# A nanobody against a YbjN domain-containing protein

The nanobody covers a mixed surface on its target, a YbjN domain-containing protein from Actinomycetes: a stretch of β-sheet, an adjoining loop, and helices bearing both hydrophobic and charged side chains.

Target sequence: MSAADLNSLFERHCTDVGIAFERVDDSTFIATLKGEQKLAITVAFKMGTYALAVNIFVMRKPDENVELVHRYLLETNLKIFGLSYAVNHLGDIYLTGRLPLTLNEDDLDRLFGAVLRYADESFNKLVELGFESAIRREWAWRESRGESLENLQAFAHMIEE

Starting binder sequence: EVQLLESGGGLVQPGGSLRLSCAASGFDFSIFYMSWVRQAPGKGPEWVSGISPGGRITYYADSVKGRFTISRDNSKNTLYLQMNSLRAEDTAVYYCARTSGSTSSFPYGFDYRGQGTLVTVSS

Co-folded model of the target and the binder:
Amino acid sequence: MSAADLNSLFERHCTDVGIAFERVDDSTFIATLKGEQKLAITVAFKMGTYALAVNIFVMRKPDENVELVHRYLLETNLKIFGLSYAVNHLGDIYLTGRLPLTLNEDDLDRLFGAVLRYADESFNKLVELGFESAIRREWAWRESRGESLENLQAFAHMIEE
Amino acid sequence: EVQLLESGGGLVQPGGSLRLSCAASGFDFSIFYMSWVRQAPGKGPEWVSGISPGGRITYYADSVKGRFTISRDNSKNTLYLQMNSLRAEDTAVYYCARTSGSTSSFPYGFDYRGQGTLVTVSS
């Protein structure tokens, strides 16, 4: 499959489902998905000789509960189509995968569904595990100063327990 | 390695304008979502605006919508924030950040940010 064939596949599918698509060089393609928890989820596709490499940044290195976070990632990996959570050398969490160059529109659609589920819907759970103390401190600090709690409302259940 | 350097801050009167710049190096700027975040003295940080890798899609916090414009020039590896109709409550240190696309101003949404540039809006 050529880069032109991949470009045509992405243009057809992304146009059909309303996903923003950009080709940034001969072998690199970017899709931007809209999530419920995130305004934008950037999916980078890199065409190699034998496979299409896929990368999505999910979350920076957790502050705490690293073993619990990693266990969650590994257990969840059993369920994900075409992708896996991975941790890079800095401890940052990505969804990554290598797909055959013979993928079709149905494969791409299932991939984007996995991205929405595991880079967006799961995001607040990962944050709760990896940044619990930081969330509790920020909430307490904002309360003590009369600052807005709007940006922390997704985590209100953590405080009221 | 990754470097983000903000500039263009200063003292301005209410109703005035400033344009912030952020010079990026050490990574492929053109494939990353970028954000501006601000922190007023003694206050919590606040997400301000975000922009897609190609610059096609822009996002704004309600507090700045209609007054601020985010943009980028990928050929110069530079992110911009045009701030118009400035108000006293816009006084803050403004940070350029490489982010996950979250609207959270909390650090779990950043993998890198700059040192910031101070904007003071005062009579």

All structures and binding outcomes here are computed predictions, and none has been measured. Numbering is sequential along each chain, with no antibody scheme applied.

At the start, the binder's CDR1 and CDR2 lie against the sheet around target E22, I30, T32 and T42. CDR3 runs past loop residue L39 of the target and reaches its helices. Each trial mutates the template, meaning the best binder so far.

## CDR3 and the target's helices

Trial 1 makes S105D in CDR3, where the serine only grazes target R142 and N151. The mutant is flagged as probably looser than the template, which is kept. D105 forms a backbone hydrogen bond with target N151, but binder P45 loses its bond to target R142 and binder I57 leaves target T32. These distant losses may outweigh the local gain.

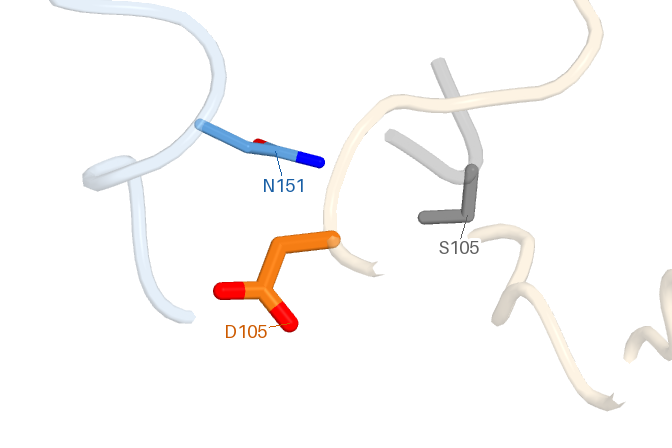
S105D beside target N151, with the old binder laid onto the new pose, the old side chain gray, the new one orange and target residues blue. Each close-up shows one of several predicted models, with close polar atoms joined by dashes; the description keeps to bonds found in a majority of the models.

Trial 2 makes G109L at a CDR3 glycine with no lasting target contact. Relative to the template, G109L is predicted to favor complex formation, and it is carried forward. L109 packs against target E138 and makes a backbone hydrogen bond with target R60, while binder G101 adds a main-chain bond to target A40. The leucine plausibly fills unused space and steadies CDR3, offsetting losses that include the salt bridge from binder K43 to target E147.

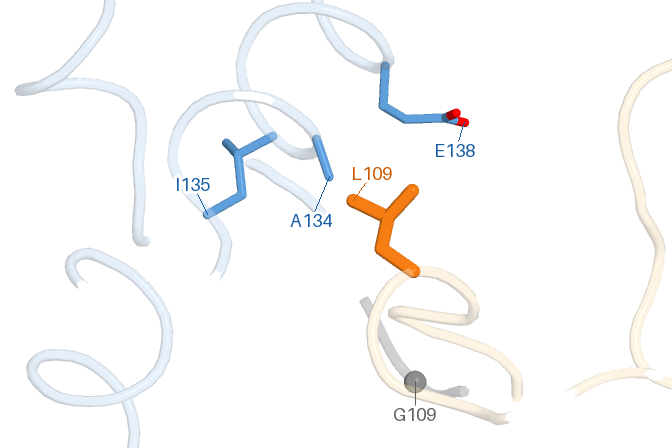
G109L near target A134, I135 and E138, with the old binder laid onto the new pose.

## The target's sheet and adjoining loop

Trial 3 makes R56L/I57K/R98Y. In CDR2, R56 hydrogen-bonds with target F21 and E22, and I57 brushes target A20 and E22; in CDR3, R98 forms a salt bridge with target D92. Applied to the template, the set strongly disfavors predicted binding and is dropped. L56 stays on target E22 and K57 rests on target A20, but Y98 makes only glancing contacts. The missing charge pair is a likely cost, though it is not tested separately.

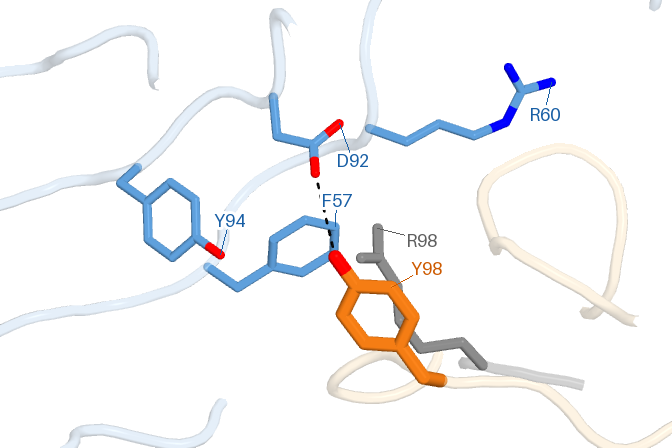
R98Y among target F57, R60, D92 and Y94.

Trial 4 makes Y33Q/P53Y/G101W, one mutation in each CDR. Y33 hydrogen-bonds to target T32, P53 rests on target I30, and G101 pairs its backbone with target L39 and A40. Swapping in these residues is expected to leave a much weaker binder, so the template stands. No reliable pose emerges. Two large rings replacing compact residues could crowd the interface, but there are no contacts to confirm this.

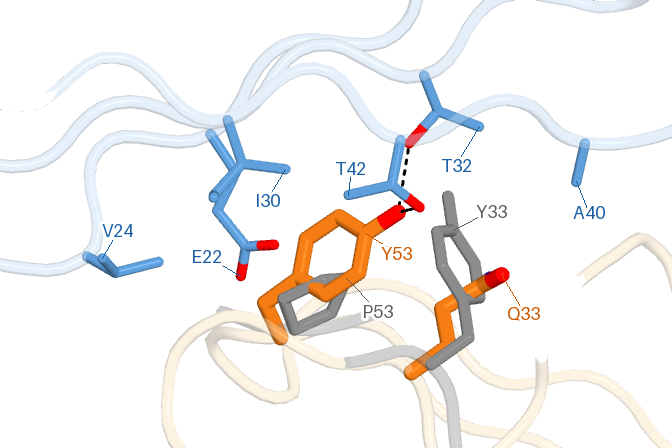
P53Y and Y33Q near target I30, T32, A40 and T42.

Trial 5 makes G54V in CDR2, where the glycine has a backbone hydrogen bond with target E22. For the binder carrying G54V, modelled association is strongly disfavored relative to the template, which is kept. V54 retains that bond and adds packing on target E22. Farther away, binder S100, G101 and F110 lose backbone bonds to target K38, A40 and R60, respectively. In this template, accommodating the valine may shift CDR3 out of position.

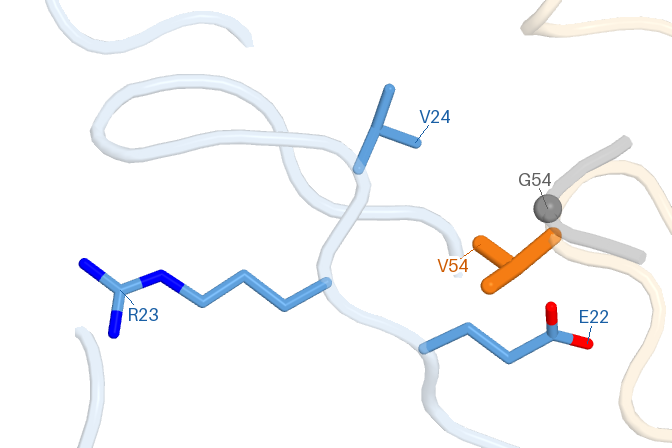
G54V beside target E22, R23 and V24.

Trial 6 makes S100K in CDR3, where the serine has a backbone hydrogen bond with target K38. Assuming the binder acquires S100K, the complex is predicted to be less stable, so the serine stays. K100 reaches target F123, while the backbone bonds from binder G101 to target A40 and binder F110 to target R60 disappear. A long cationic side chain probably fits poorly in a largely hydrophobic spot near an arginine.

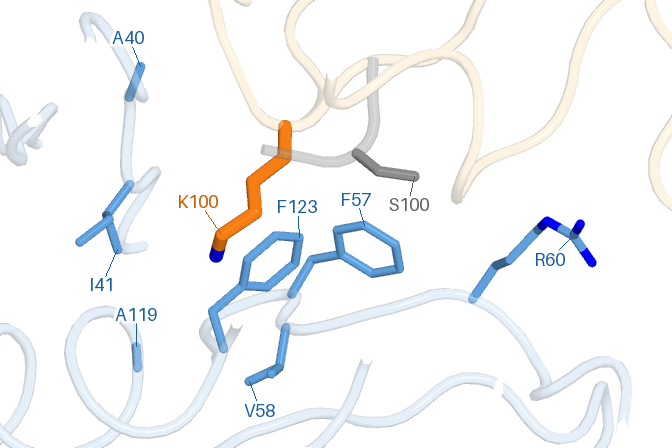
S100K among target I41, F57, V58, R60 and F123.

Trial 7 makes P53I/G101I/S102Y. P53 lies against target I30, G101 bonds to the main chain of target L39 and A40, and its CDR3 neighbor S102 leans on target L39. The combination is flagged as probably far looser than the template and is discarded. The binder cannot be placed with confidence, so the cause is uncertain. As in trial 4, both P53 and G101 are replaced, suggesting that at least one tolerates little bulk.

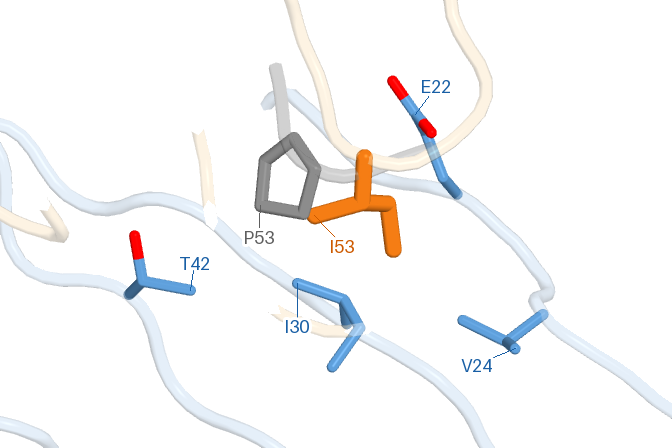
P53I near target E22, V24, I30 and T42.

Trial 8 makes Y33L/G54V/S102G. Y33 packs against and hydrogen-bonds to target T32, G54 bonds with target E22, and S102 contacts target L39. Relative to the template, the trio is predicted to favor complex formation, and all three are carried forward. L33 now packs against target L39 and V54 against target E22, while G102 pairs its backbone with target Q37. Binder P53 and I57 also settle onto target T42 and T32.

Since G54V alone fared much worse, its effect appears to depend on its surroundings. Smaller residues at binder positions 33 and 102 may let the interface adjust around the valine, but no single mutation can take the credit.

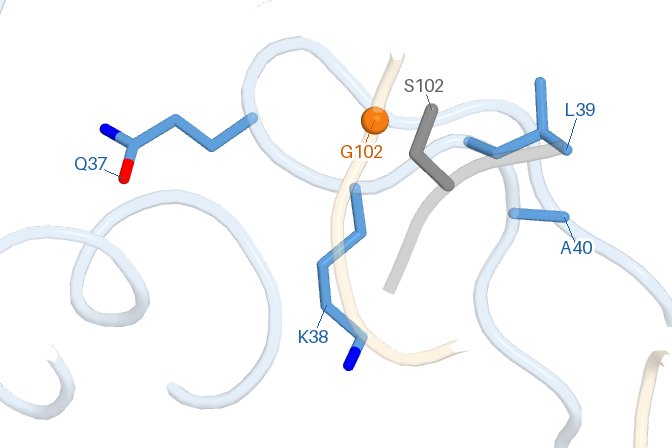
S102G along target Q37, K38, L39 and A40.

## CDR2 and the base of CDR3

Trial 9 makes R56E/F110W/D111A. R56 lies against target E22; in CDR3, F110 nestles among target F123, V127, F131, I135 and F155, and D111 touches target R60. Applied to the template, these mutations disfavor computed binding and are not kept. W110 holds the same hydrophobic partners and A111 makes a backbone bond with target R60, but E56 puts a negative charge beside target E22. That repulsion may contribute, as may removing an acid next to target R60.

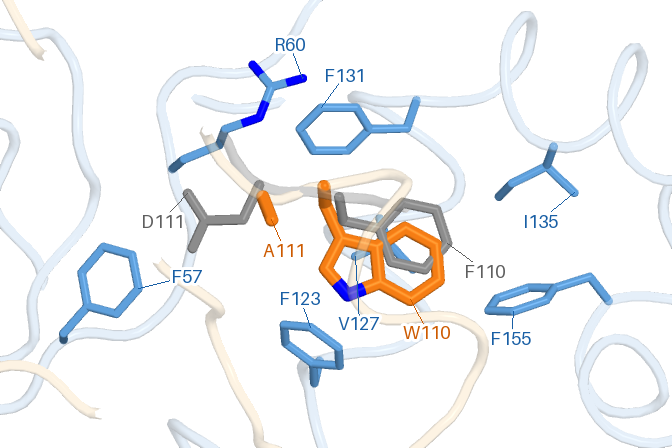
F110W and D111A with target R60, F123, V127, F131, I135 and F155.

Trial 10 makes V54N/R56G/S100F. V54 and R56 both contact target E22, while S100 has a backbone bond with target K38 and touches target F123. Swapping in the three is expected to give a far weaker binder, and the template is unchanged. Without a dependable pose, contacts offer no explanation. Crowding at binder position 100 would be consistent with the S100K result.

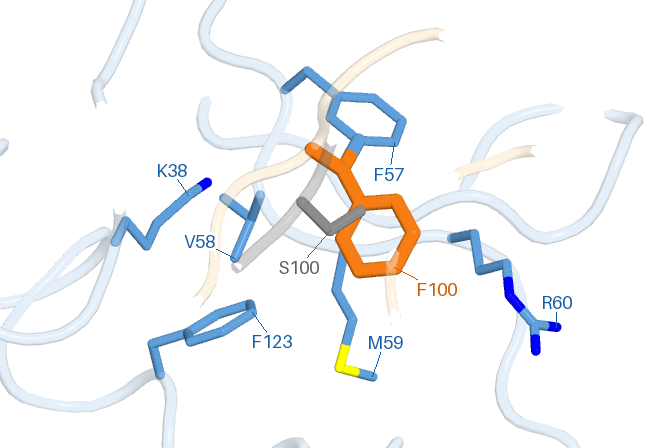
S100F among target K38, F57, V58, R60 and F123.

Trial 11 makes V54R/R98V/G101M. V54 rests on target E22, R98 lies against target F57 while pairing with target D92, and G101 bonds to the backbone of target L39. For the binder carrying this set, predicted association is heavily disfavored, and the template stands. Again no trustworthy arrangement is found. Removing the salt bridge and giving position 101 a side chain are both plausible causes.

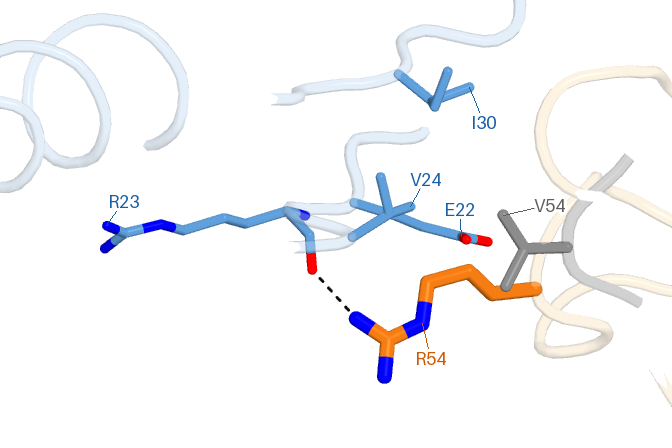
V54R beside target E22, R23, V24 and I30.

## CDR3 between the target's loop and helices

Trial 12 makes R98N/T99V/S104Q, all in CDR3. R98 engages target F57 and D92, whereas T99 only skims target L39 and F57, and S104 target E36, N151 and L152. Assuming the binder acquires all three, the modelled complex is less stable, so they are dropped. N98 and V99 just reach target F57, and Q104 brushes target L39. The salt bridge is gone, and its loss is a suspect shared with trials 3 and 11.

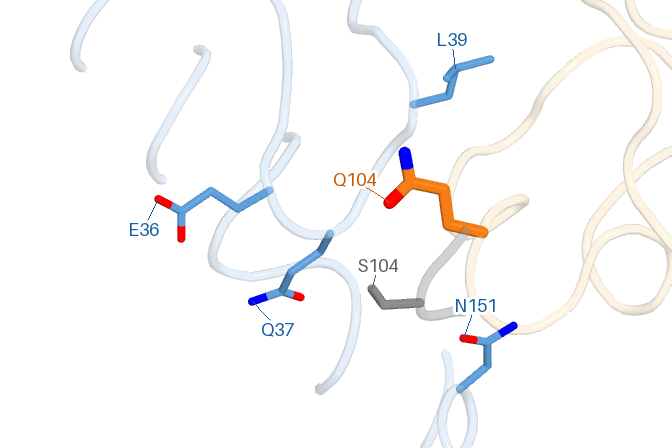
S104Q near target E36, Q37, L39 and N151.

Trial 13 makes S105D on the current template, where the serine lightly touches target Q37, F123, N124, N151 and F155. It is flagged as probably indistinguishable from the template and is not adopted. D105 packs against target N151, and binder G102 and Y108 gain hydrogen bonds with target L39 and R142, without a predicted benefit. The contrast with trial 1 suggests that the cost of this aspartate depends on how the surrounding loop sits.

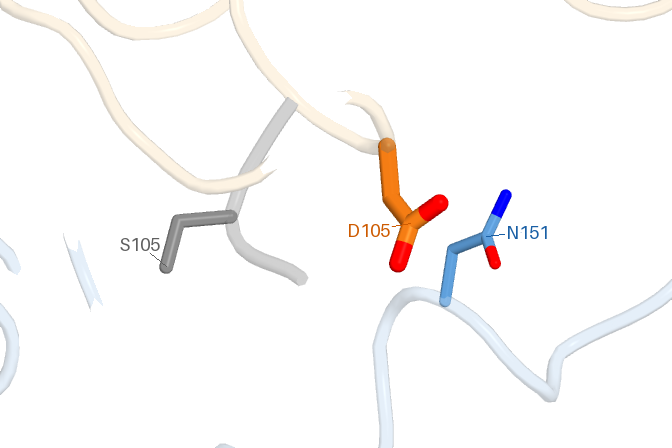
S105D beside target N151, with the old binder laid onto the new pose.

Trial 14 makes R56K/T99D/F110W. R56 contacts target E22, T99 grazes target L39 and F57, and F110 occupies the hydrophobic patch around target V127 and F131. Relative to the template, the set is predicted to disfavor complex formation and is left behind. K56 and D99 make only faint contacts, and W110 has no consistent partner. Vacating the patch is probably costly, but tryptophan stayed there in trial 9, so its size alone is not the explanation.

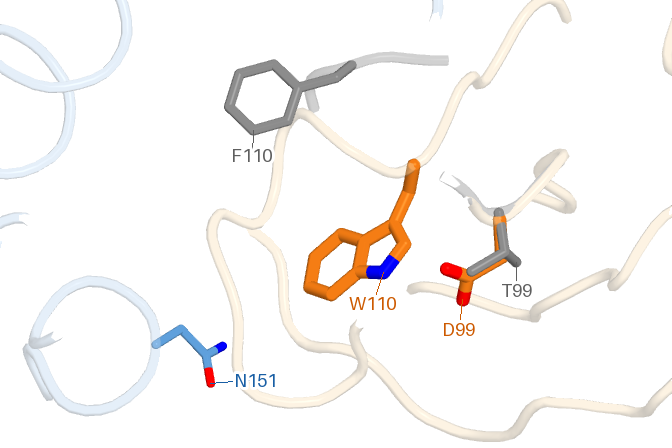
F110W and T99D with target N151, the old binder laid onto the new pose.

Trial 15 makes G101I alone, at the glycine whose backbone pairs with target L39. Swapping in isoleucine is expected to leave a much weaker binder, so glycine stays. I101 packs among target I41, V58 and F123, and its backbone bond moves to target V58; binder F110 loses touch with target F123. The side chain seems to pull CDR3 away from the target's loop, a cost that new packing does not repay. This fits the poor predictions whenever G101 was replaced in combination.

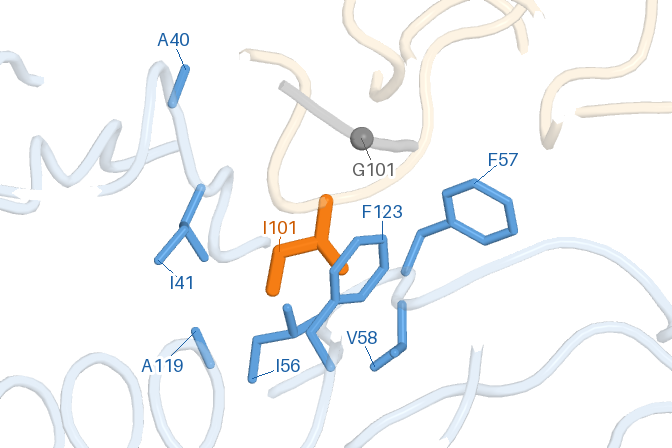
G101I among target A40, I41, V58 and F123, with the old binder laid onto the new pose.

## The CDRs across the sheet

Trial 16 makes R56G, removing a CDR2 side chain that lies against target E22. For the binder carrying R56G, computed association is on par with the template, which keeps its arginine. G56 makes a backbone hydrogen bond with target E22, and other contacts are unchanged. The side chain appears dispensable, which points toward V54N, S100F or the combination as the trouble in trial 10.

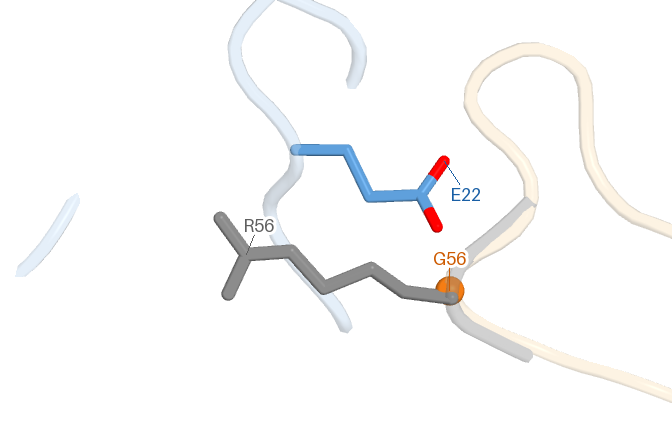
R56G beside target E22.

Trial 17 makes I31L/T99S/P107G. In CDR1, I31 just reaches target T42; in CDR3, T99 skims target L39 and F57, and P107 has no persistent contact. Assuming the binder acquires these mutations, the complex is predicted to be more stable, and they are carried forward. The new residues touch only lightly: L31 at target I30 and T42, S99 at target F57, and G107 at target F123. However, binder L33, Y59 and G101 all gain contact with target A40, while some packing on the helical side is lost. A closer fit around the target's loop may explain the gain, which belongs to the set as a whole.

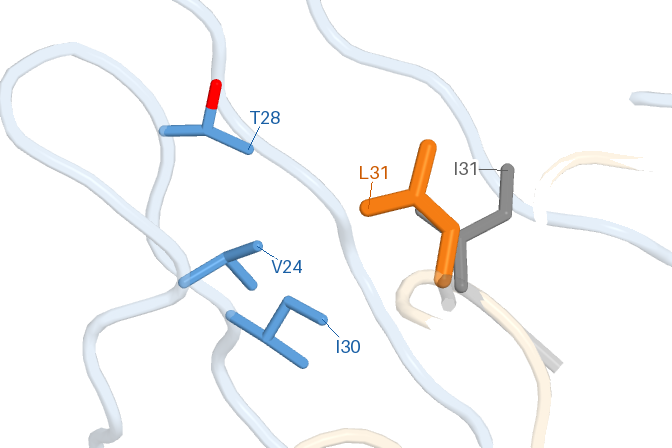
I31L near target V24, T28 and I30.

## The whole interface

The best design is that of trial 17, carrying I31L/Y33L/G54V/T99S/S102G/P107G/G109L. Its interface is modelled with confidence, and it is predicted to bind far better than the starting nanobody.

Final binder sequence: EVQLLESGGGLVQPGGSLRLSCAASGFDFSLFLMSWVRQAPGKGPEWVSGISPVGRITYYADSVKGRFTISRDNSKNTLYLQMNSLRAEDTAVYYCARSSGGTSSFGYLFDYRGQGTLVTVSS

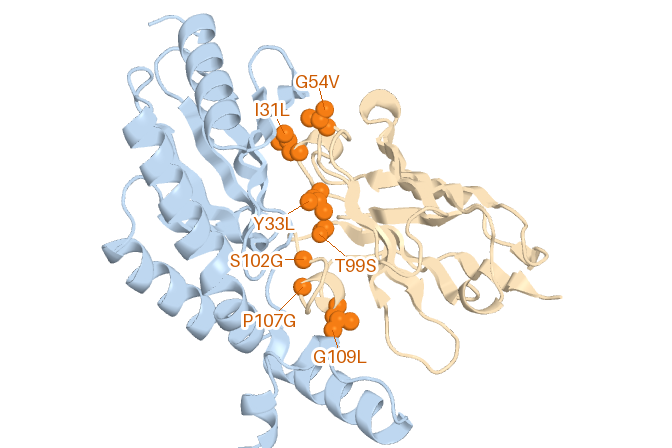
The final complex, with the target pale blue, the binder pale orange and side chains that differ from the start as orange spheres.

The predictions favor a binder that meets the target's loop backbone to backbone. Glycine at binder position 101, bonded to target L39 and A40, is the clearest preference, along with a small residue at 100. Binder L33, Y59 and T103 pack around the same loop. On the sheet, compact nonpolar P53, V54 and I57 of the binder cover target A20, E22, I30, T32 and T42. Arginine at binder position 98 appears to suit target F57 and D92, although it was never changed alone.

On the helical side, the predictions favor hydrophobic side chains. Binder F106 and F110 cover the patch around target F123, V127, F131 and I135, and leucine at binder position 109, which ends up against target L152, is preferred over glycine.

The predictions argue against bulk at binder positions 100 and 101 and, less certainly, against losing binder R98, enlarging P53 or F110, or placing an acid beside target E22. They support valine at binder position 54 only in the company of Y33L/S102G, and they give little reward for new packing when CDR3 loses its backbone hold on the target's loop.